# Fitting a nanobody to a helical face of a RidA family protein

The nanobody covered a mostly helical surface of its target, a RidA family protein, where acidic side chains lay among tyrosines and a histidine, with loops alongside. Nothing was tested at the bench: all structures and effects on binding were computed predictions.

Target sequence: MKKSIVPEEFRHYFSDWHFSPVIEADGTVYLSGVTAARKDKPISKHPEEQFHDAFYKLGVYLKAAGLDYENIVEMTTFHIDLKKHIDVFSKVKDEYVKAPYPAWSAIGVAEFIPENALVEMRIVAKR

Starting nanobody: QVQLQESGGGLVQPGGSLRLSCAASGTIVSKNYMGWYRQAPGKERELVASISSKGDTSYAESVEGRFTISRDNVKNTLYLQMNSLKPEDTAMYYCRDFQTDSWGQGTQVTVSS

Predicted structure:
Amino acid sequence: MKKSIVPEEFRHYFSDWHFSPVIEADGTVYLSGVTAARKDKPISKHPEEQFHDAFYKLGVYLKAAGLDYENIVEMTTFHIDLKKHIDVFSKVKDEYVKAPYPAWSAIGVAEFIPENALVEMRIVAKR
Amino acid sequence: QVQLQESGGGLVQPGGSLRLSCAASGTIVSKNYMGWYRQAPGKERELVASISSKGDTSYAESVEGRFTISRDNVKNTLYLQMNSLKPEDTAMYYCRDFQTDSWGQGTQVTVSS
Repeated sequence: MKKSIVPEEFRHYFSDWHFSPVIEADGTVYLSGVTAARKDKPISKHPEEQFHDAFYKLGVYLKAAGLDYENIVEMTTFHIDLKKHIDVFSKVKDEYVKAPYPAWSAIGVAEFIPENALVEMRIVAKR
Repeated sequence: QVQLQESGGGLVQPGGSLRLSCAASGTIVSKNYMGWYRQAPGKERELVASISSKGDTSYAESVEGRFTISRDNVKNTLYLQMNSLKPEDTAMYYCRDFQTDSWGQGTQVTVSS
């Protein structure tokens, strides 16, 4: 019933880390957590740039499923230093996510696996 | 196919000015988040100026007050006006379309002391 969708740029998540970037089941599309991490590139320490990079990667995942940002129905975003960064994050989010807006929760966390990551996004999308 | 082509670099004296251009095809500059980066020898590439789809601008602290990012929607071109240039501004300058993660080939700016 489930379908694994692996964008070519992120093949190493499937092959090396044993998770699927994207899973579709019954018209609902679930994304693994999205950070700004790219293969063999450090995450930018500049928050605004990093957030744009994370949204670009989110777009790559969605496009691999034949979807776009408008198909997002739920966003949960996890942040290091949430209150410090949330205004910049919200401004960047507005460049990609338009009305009608998805459900959104933003939560502060202590750390992420990727070095320098300030945000991880959990996304549920629908066809 | 998105293509970005920078021009307008060159050699300039300290305190001088240059205007960089980034001609775009396959994308619409006014609809996307766009930026100018620079990379000095031996250093990492850094974002120096950006402009949102709504026209909101942002600058690195090292260039604020001296550089101005803008665009011409008719020519589909992104600009960087660089004033009061310093030797520290010597770098290869690149434009980027963030939505497509597209980069130009770069234009060299050299500020001789």

Numbering is sequential along each chain, not an antibody scheme. At the start, the binder's CDR1 residue Y33 contacted target E48, H52 and E95. Framework Y37 hydrogen-bonded to target E49, and CDR2 residue S53 to target E95. CDR3 supplied the other contacts through R96, F98, Q99 and D101. Each variant was made from the best design so far, called the working design.

## 1. R96→Q and F98→Y

Swapping in R96→Q and F98→Y was predicted to make a much weaker binder. In CDR3, R96 had formed a salt bridge with target D53, while F98 rested against target H52. The variant could not be placed reliably, and neither mutation could be blamed alone.

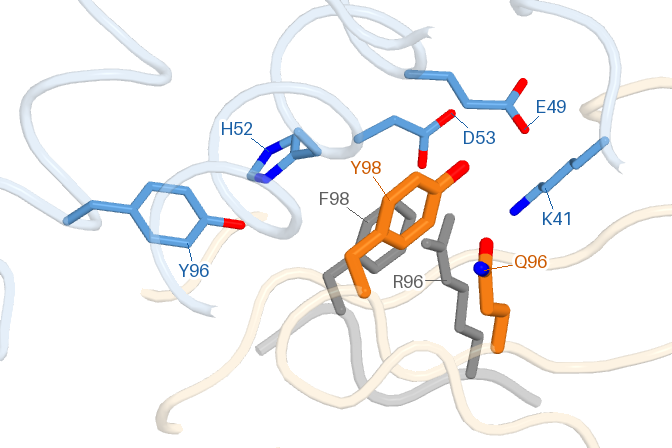
R96→Q and F98→Y, with old side chains gray, new ones orange, and target residues including H52 and D53 blue. Dashes in these pictures mark polar contacts in a single prediction; only those that persist from model to model count as bonds in the text.

## 2. D101→N

With D101→N on the binder, predicted affinity roughly matched the working design, which was kept. The neutral amide lost the salt bridge to target R38 but still lay against target Y56, suggesting that this charge pair contributed little.

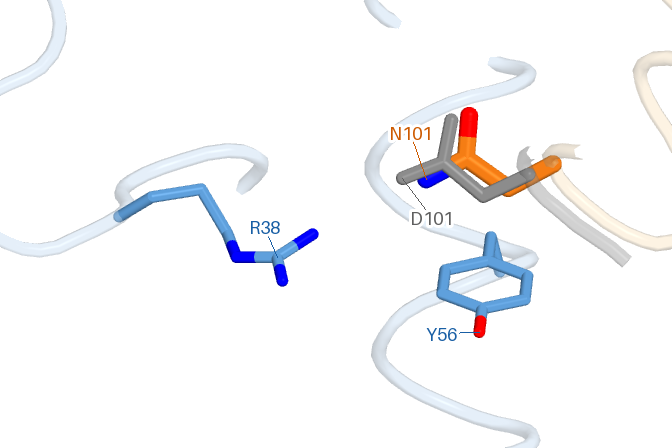
D101→N beside target R38 and Y56.

## 3. T100→L and D101→F

For T100→L with D101→F, computed affinity was far lower than the working design's. CDR3 residue T100 had only grazed target Y56, while D101 engaged target R38 and Y56. Two bulky hydrophobic groups may have fitted poorly here, though no dependable pose emerged.

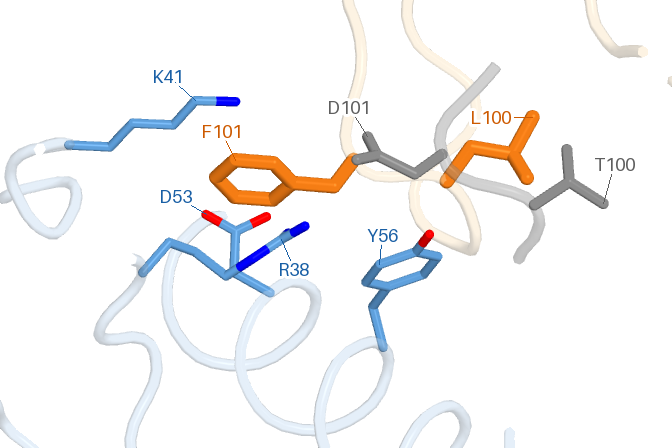
T100→L and D101→F near target R38 and Y56.

## 4. T57→I and Q99→T

Introducing T57→I and Q99→T left a much weaker predicted binder. T57 in CDR2 had lacked a stable contact, whereas Q99 leaned on target Y96. Either β-branched replacement might have disturbed its loop, but the new geometry was uncertain.

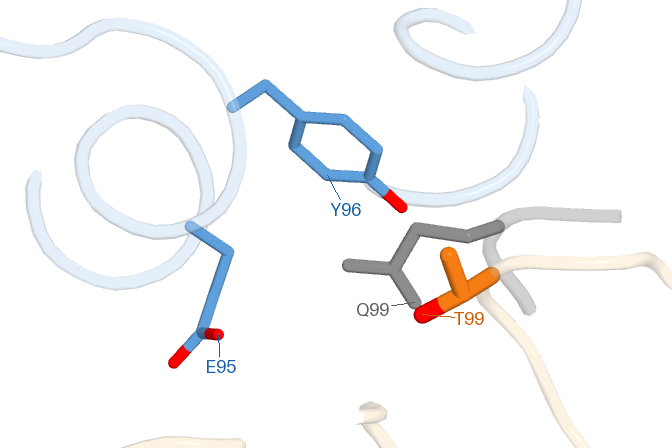
Q99→T beside target E95 and Y96.

## 5. S50→G and D101→G

With S50→G and D101→G, modelled affinity stayed about level, and the working design was retained. CDR2 position 50 gave up a marginal contact with target E48. G101 lost the bridge to target R38 and only brushed target Y56, again suggesting that the aspartate was dispensable.

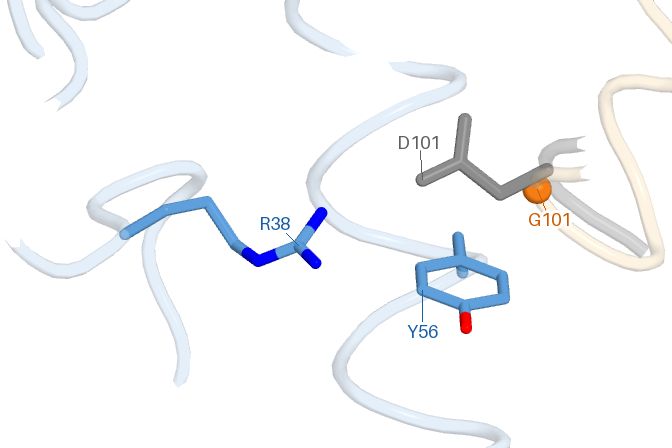
D101→G beside target R38 and Y56.

## 6. F98→Y and Q99→L

For F98→Y with Q99→L, predicted affinity was lower than the working design's. The original pair had packed against target H52 and Y96, and the replacements had no trustworthy placement. Both variants containing F98→Y had now lost ground, though neither isolated the added hydroxyl.

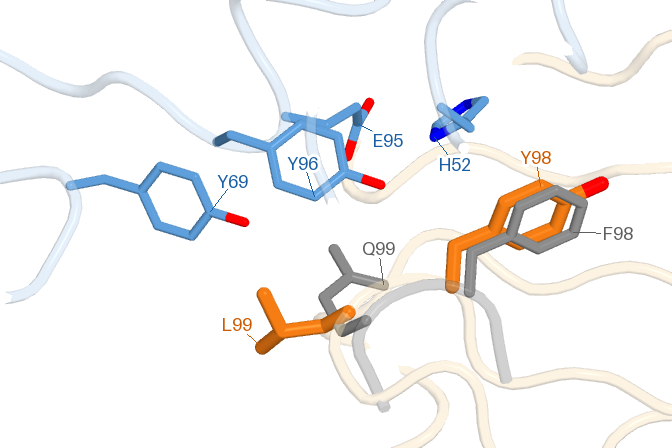
F98→Y and Q99→L near target H52 and Y96.

## 7. R96→Y and F98→N

Swapping in R96→Y and F98→N was expected to weaken binding. This removed the charge facing target D53 and the ring against target H52. An aromatic at binder position 96 apparently did not compensate, although the pose was unresolved.

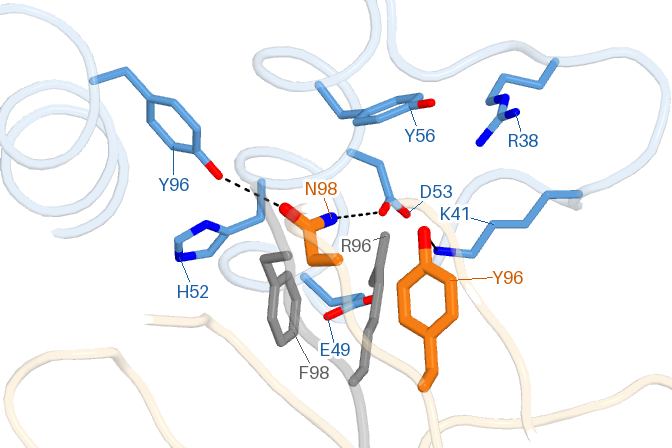
R96→Y and F98→N near target E49, H52 and D53.

## 8. S58→D and R96→Q

With S58→D and R96→Q, predicted affinity fell sharply, and no clear binding mode emerged. S58 in CDR2 had sat at the edge of target E48. Adding an acid there while removing the arginine paired with target D53 plausibly worsened the charge match.

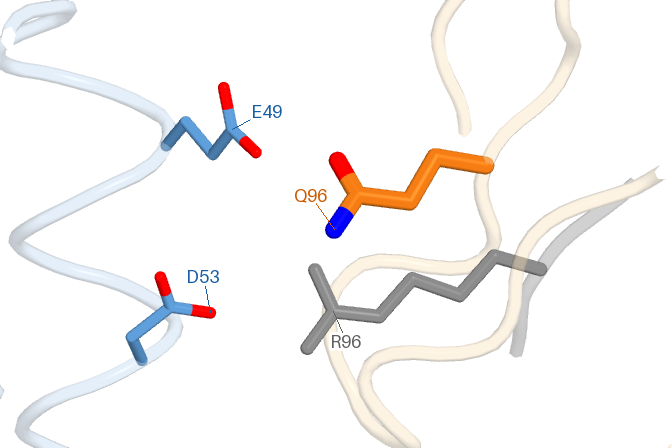
R96→Q beside target E49 and D53.

## 9. Q99→R

For Q99→R, computed affinity was higher, and this variant became the working design. Glutamine had rested on target Y96, whereas arginine formed a salt bridge with target D68 and packed against target Y69. Its reach and positive charge probably suited this acidic surface, outweighing binder Y33's lost packing on target E95.

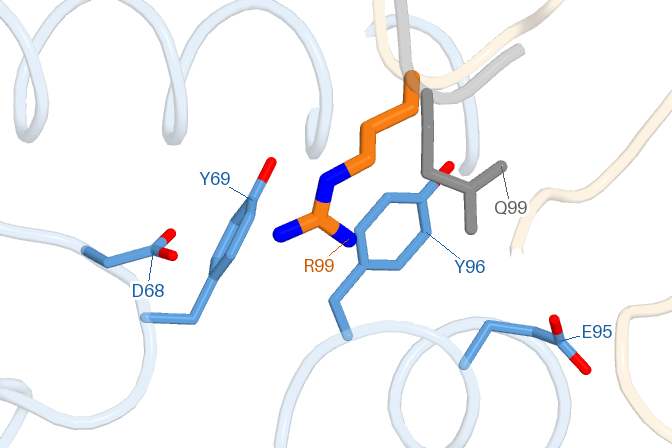
Q99→R among target D68, Y69, E95 and Y96.

## 10. S50→I

Introducing S50→I was predicted to leave a weaker binder. Serine had no persistent contact in the working design, while isoleucine packed against target E48. Binder Y33, L47 and S58 gained contacts with target E95, H46 and E48, respectively, but binder S53 lost its backbone hydrogen bond to target E95. The larger side chain may have shifted the binder unfavorably despite the added contacts.

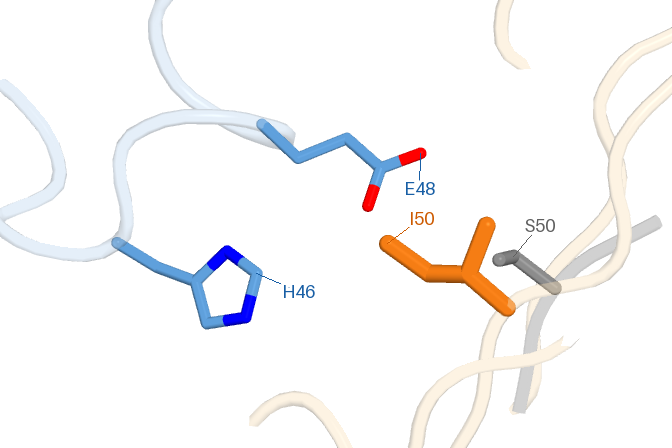
S50→I beside target H46 and E48.

## 11. S58→T and R99→E

With S58→T and R99→E, modelled affinity dropped far below the working design's. Binder S58 had scarcely reached target E48, whereas R99 had paired with target D68. Repulsion after the charge reversal was the likelier cause, but there was no reliable pose to support it.

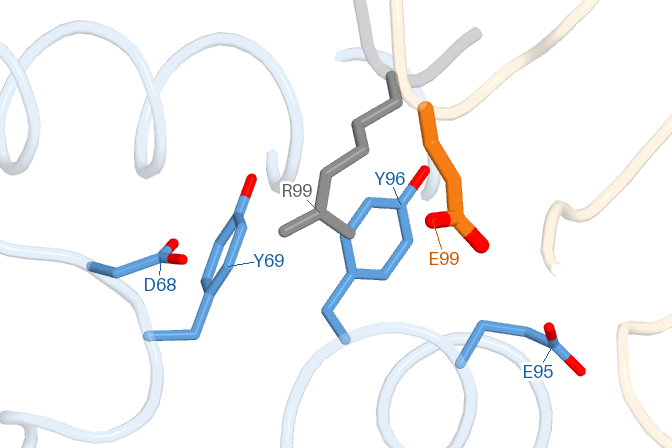
R99→E among target D68, Y69, E95 and Y96.

## 12. N32→S

For N32→S in CDR1, predicted affinity was lower. Neither side chain made a lasting target contact. Elsewhere, binder Y33, S50 and R96 gained contacts with target E95, E48 and E49, respectively, while D101 lost its bridge to target R38. Since losing that bridge had been tolerated earlier, the contacts did not explain the decline.

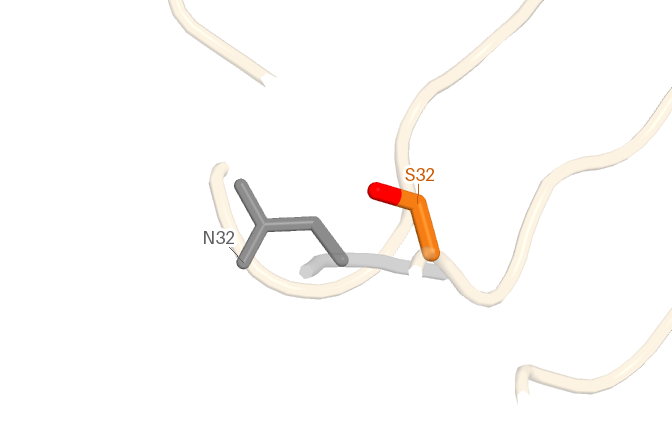
N32→S, with no target residue close enough to draw.

## 13. Y33→G and S58→K

Swapping in Y33→G and S58→K gave a stronger predicted binder, and both were carried forward. The tyrosine's contacts with target E48 and H52 gave way to a glycine backbone hydrogen bond to target E95. Binder S50 gained a hydrogen bond to target E48, and R96 a salt bridge to target E49. K58 only skimmed target E48 and V88, so removing the ring may have let the binder settle better, though this variant did not separate the mutations.

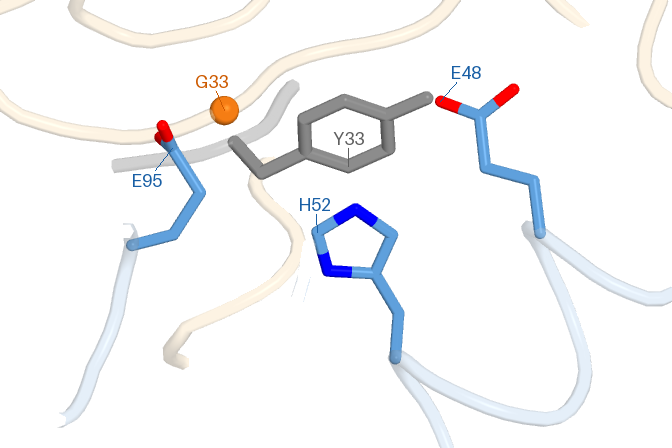
Y33→G near target E48, H52 and E95.

## 14. F98→L

With F98→L alone, computed affinity decreased steeply relative to the working design. Leucine preserved hydrophobicity but lacked the flat ring that had met target H52, and the complex could no longer be modelled with confidence. Aromatic shape therefore seemed important.

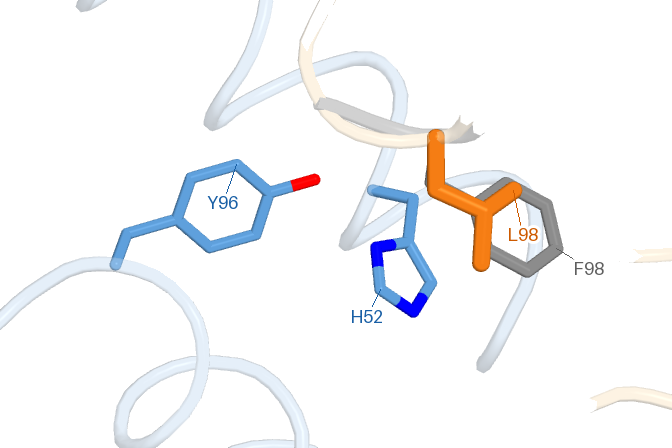
F98→L beside target H52 and Y96.

## 15. D101→R

For D101→R, predicted affinity was far lower, and the pose was doubtful. Aspartate had contacted target R38 and Y56. Given the earlier tolerance of asparagine and glycine, excess bulk or repulsion from target R38 was a better explanation than the lost salt bridge.

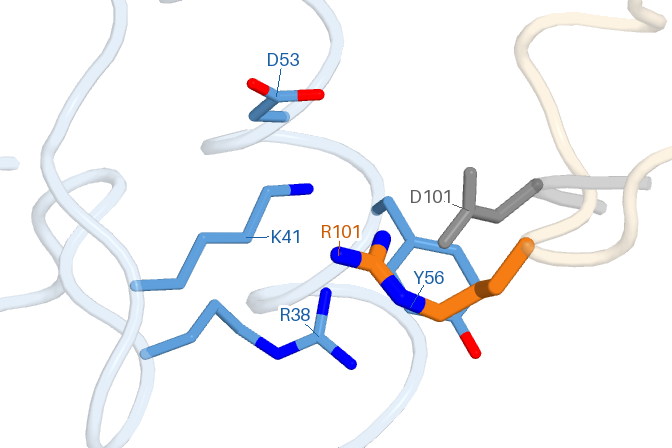
D101→R laid onto the earlier design's pose, near target R38, K41 and Y56.

## 16. G33→Y and R99→H

Introducing G33→Y and R99→H was expected to leave a weaker binder. Tyrosine again contacted target E48, H52 and E95, replacing glycine's backbone bond. Target E48 gained a salt bridge with binder K58 but lost its hydrogen bond with binder S50.

In the working design, R99 had by then come to lie against target Y69 and Y96 and bond to the target's E95 backbone. Histidine contacted the latter two but missed Y69. Either the restored bulk or the shorter, less basic side chain could have been responsible.

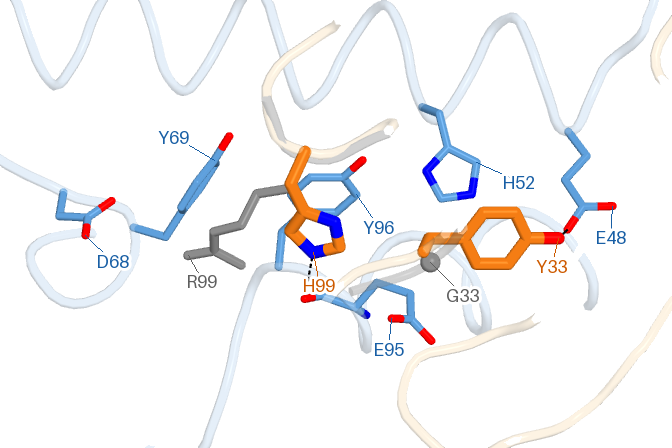
G33→Y and R99→H near target E48, H52, Y69, E95 and Y96.

## 17. S53→T and F98→T

With S53→T and F98→T, modelled affinity fell a long way, leaving no credible pose. Binder S53 had hydrogen-bonded to target E95, and F98 had covered target H52. Losing the ring could have sufficed, as F98→L suggested, so the effect of S53→T remained unknown.

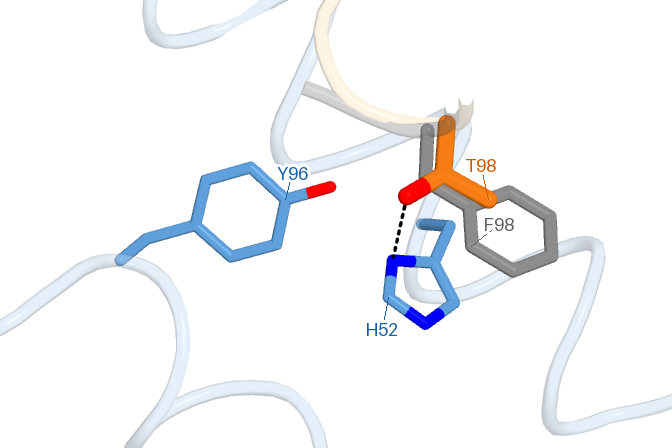
F98→T beside target H52 and Y96.

## 18. S50→I and K58→S

For S50→I with K58→S, predicted affinity was higher, and both entered the working design. I50 packed against target E48, while S58 took over the hydrogen bond to it that S50 had supplied. Framework L47 also gained packing against target H46.

This sequence differed from variant 10 only in having glycine instead of tyrosine at position 33. Isoleucine may thus have needed the room freed around target E48.

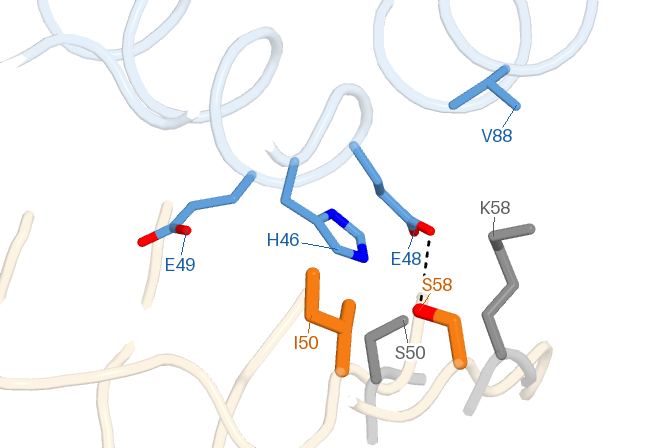
S50→I and K58→S near target H46, E48, E49 and V88.

## The final design and what the target wanted

Variant 18 was the best overall, with a confidently modelled interface and far better predicted binding than the start. It carried Y33→G, S50→I and Q99→R, with position 58 back to serine.

Final nanobody: QVQLQESGGGLVQPGGSLRLSCAASGTIVSKNGMGWYRQAPGKERELVAIISSKGDTSYAESVEGRFTISRDNVKNTLYLQMNSLKPEDTAMYYCRDFRTDSWGQGTQVTVSS

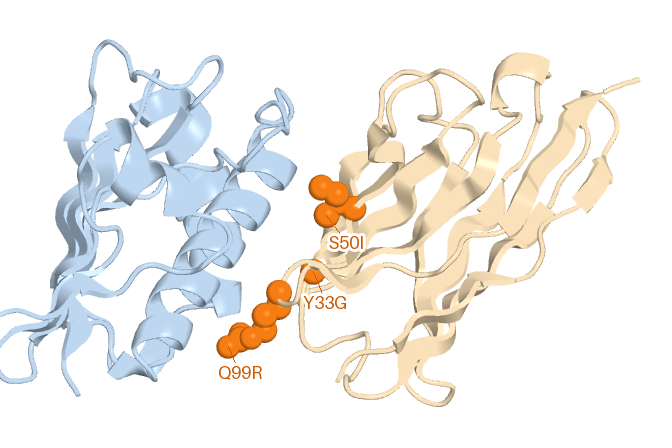
The final complex, with the target pale blue, the binder pale orange and side chains that differ from the start as orange spheres.

The predictions favored a CDR3 with an aromatic ring flanked by long, positive side chains: R96 paired with target E49 and D53, F98 against target H52, and R99 along target Y69 and Y96. Single mutations supported the choices at binder positions 98 and 99, whereas R96 was only changed in pairs.

Around that core, they favored tiny G33 together with hydrophobic I50 and small, polar S58, the latter two sharing target E48. Binder G33 and S53 made backbone hydrogen bonds with target E95. Framework Y37 and L47, neither of which was varied, covered target E49 and H46.

The changes to avoid, by these predictions, were replacing binder F98, combining I50 with Y33, and making N32→S. Paired mutations also argued against removing R96 or adding acids at binder positions 58 and 99. Binder position 101 could do without its charge, but fared best with a small side chain rather than a bulky or positive one.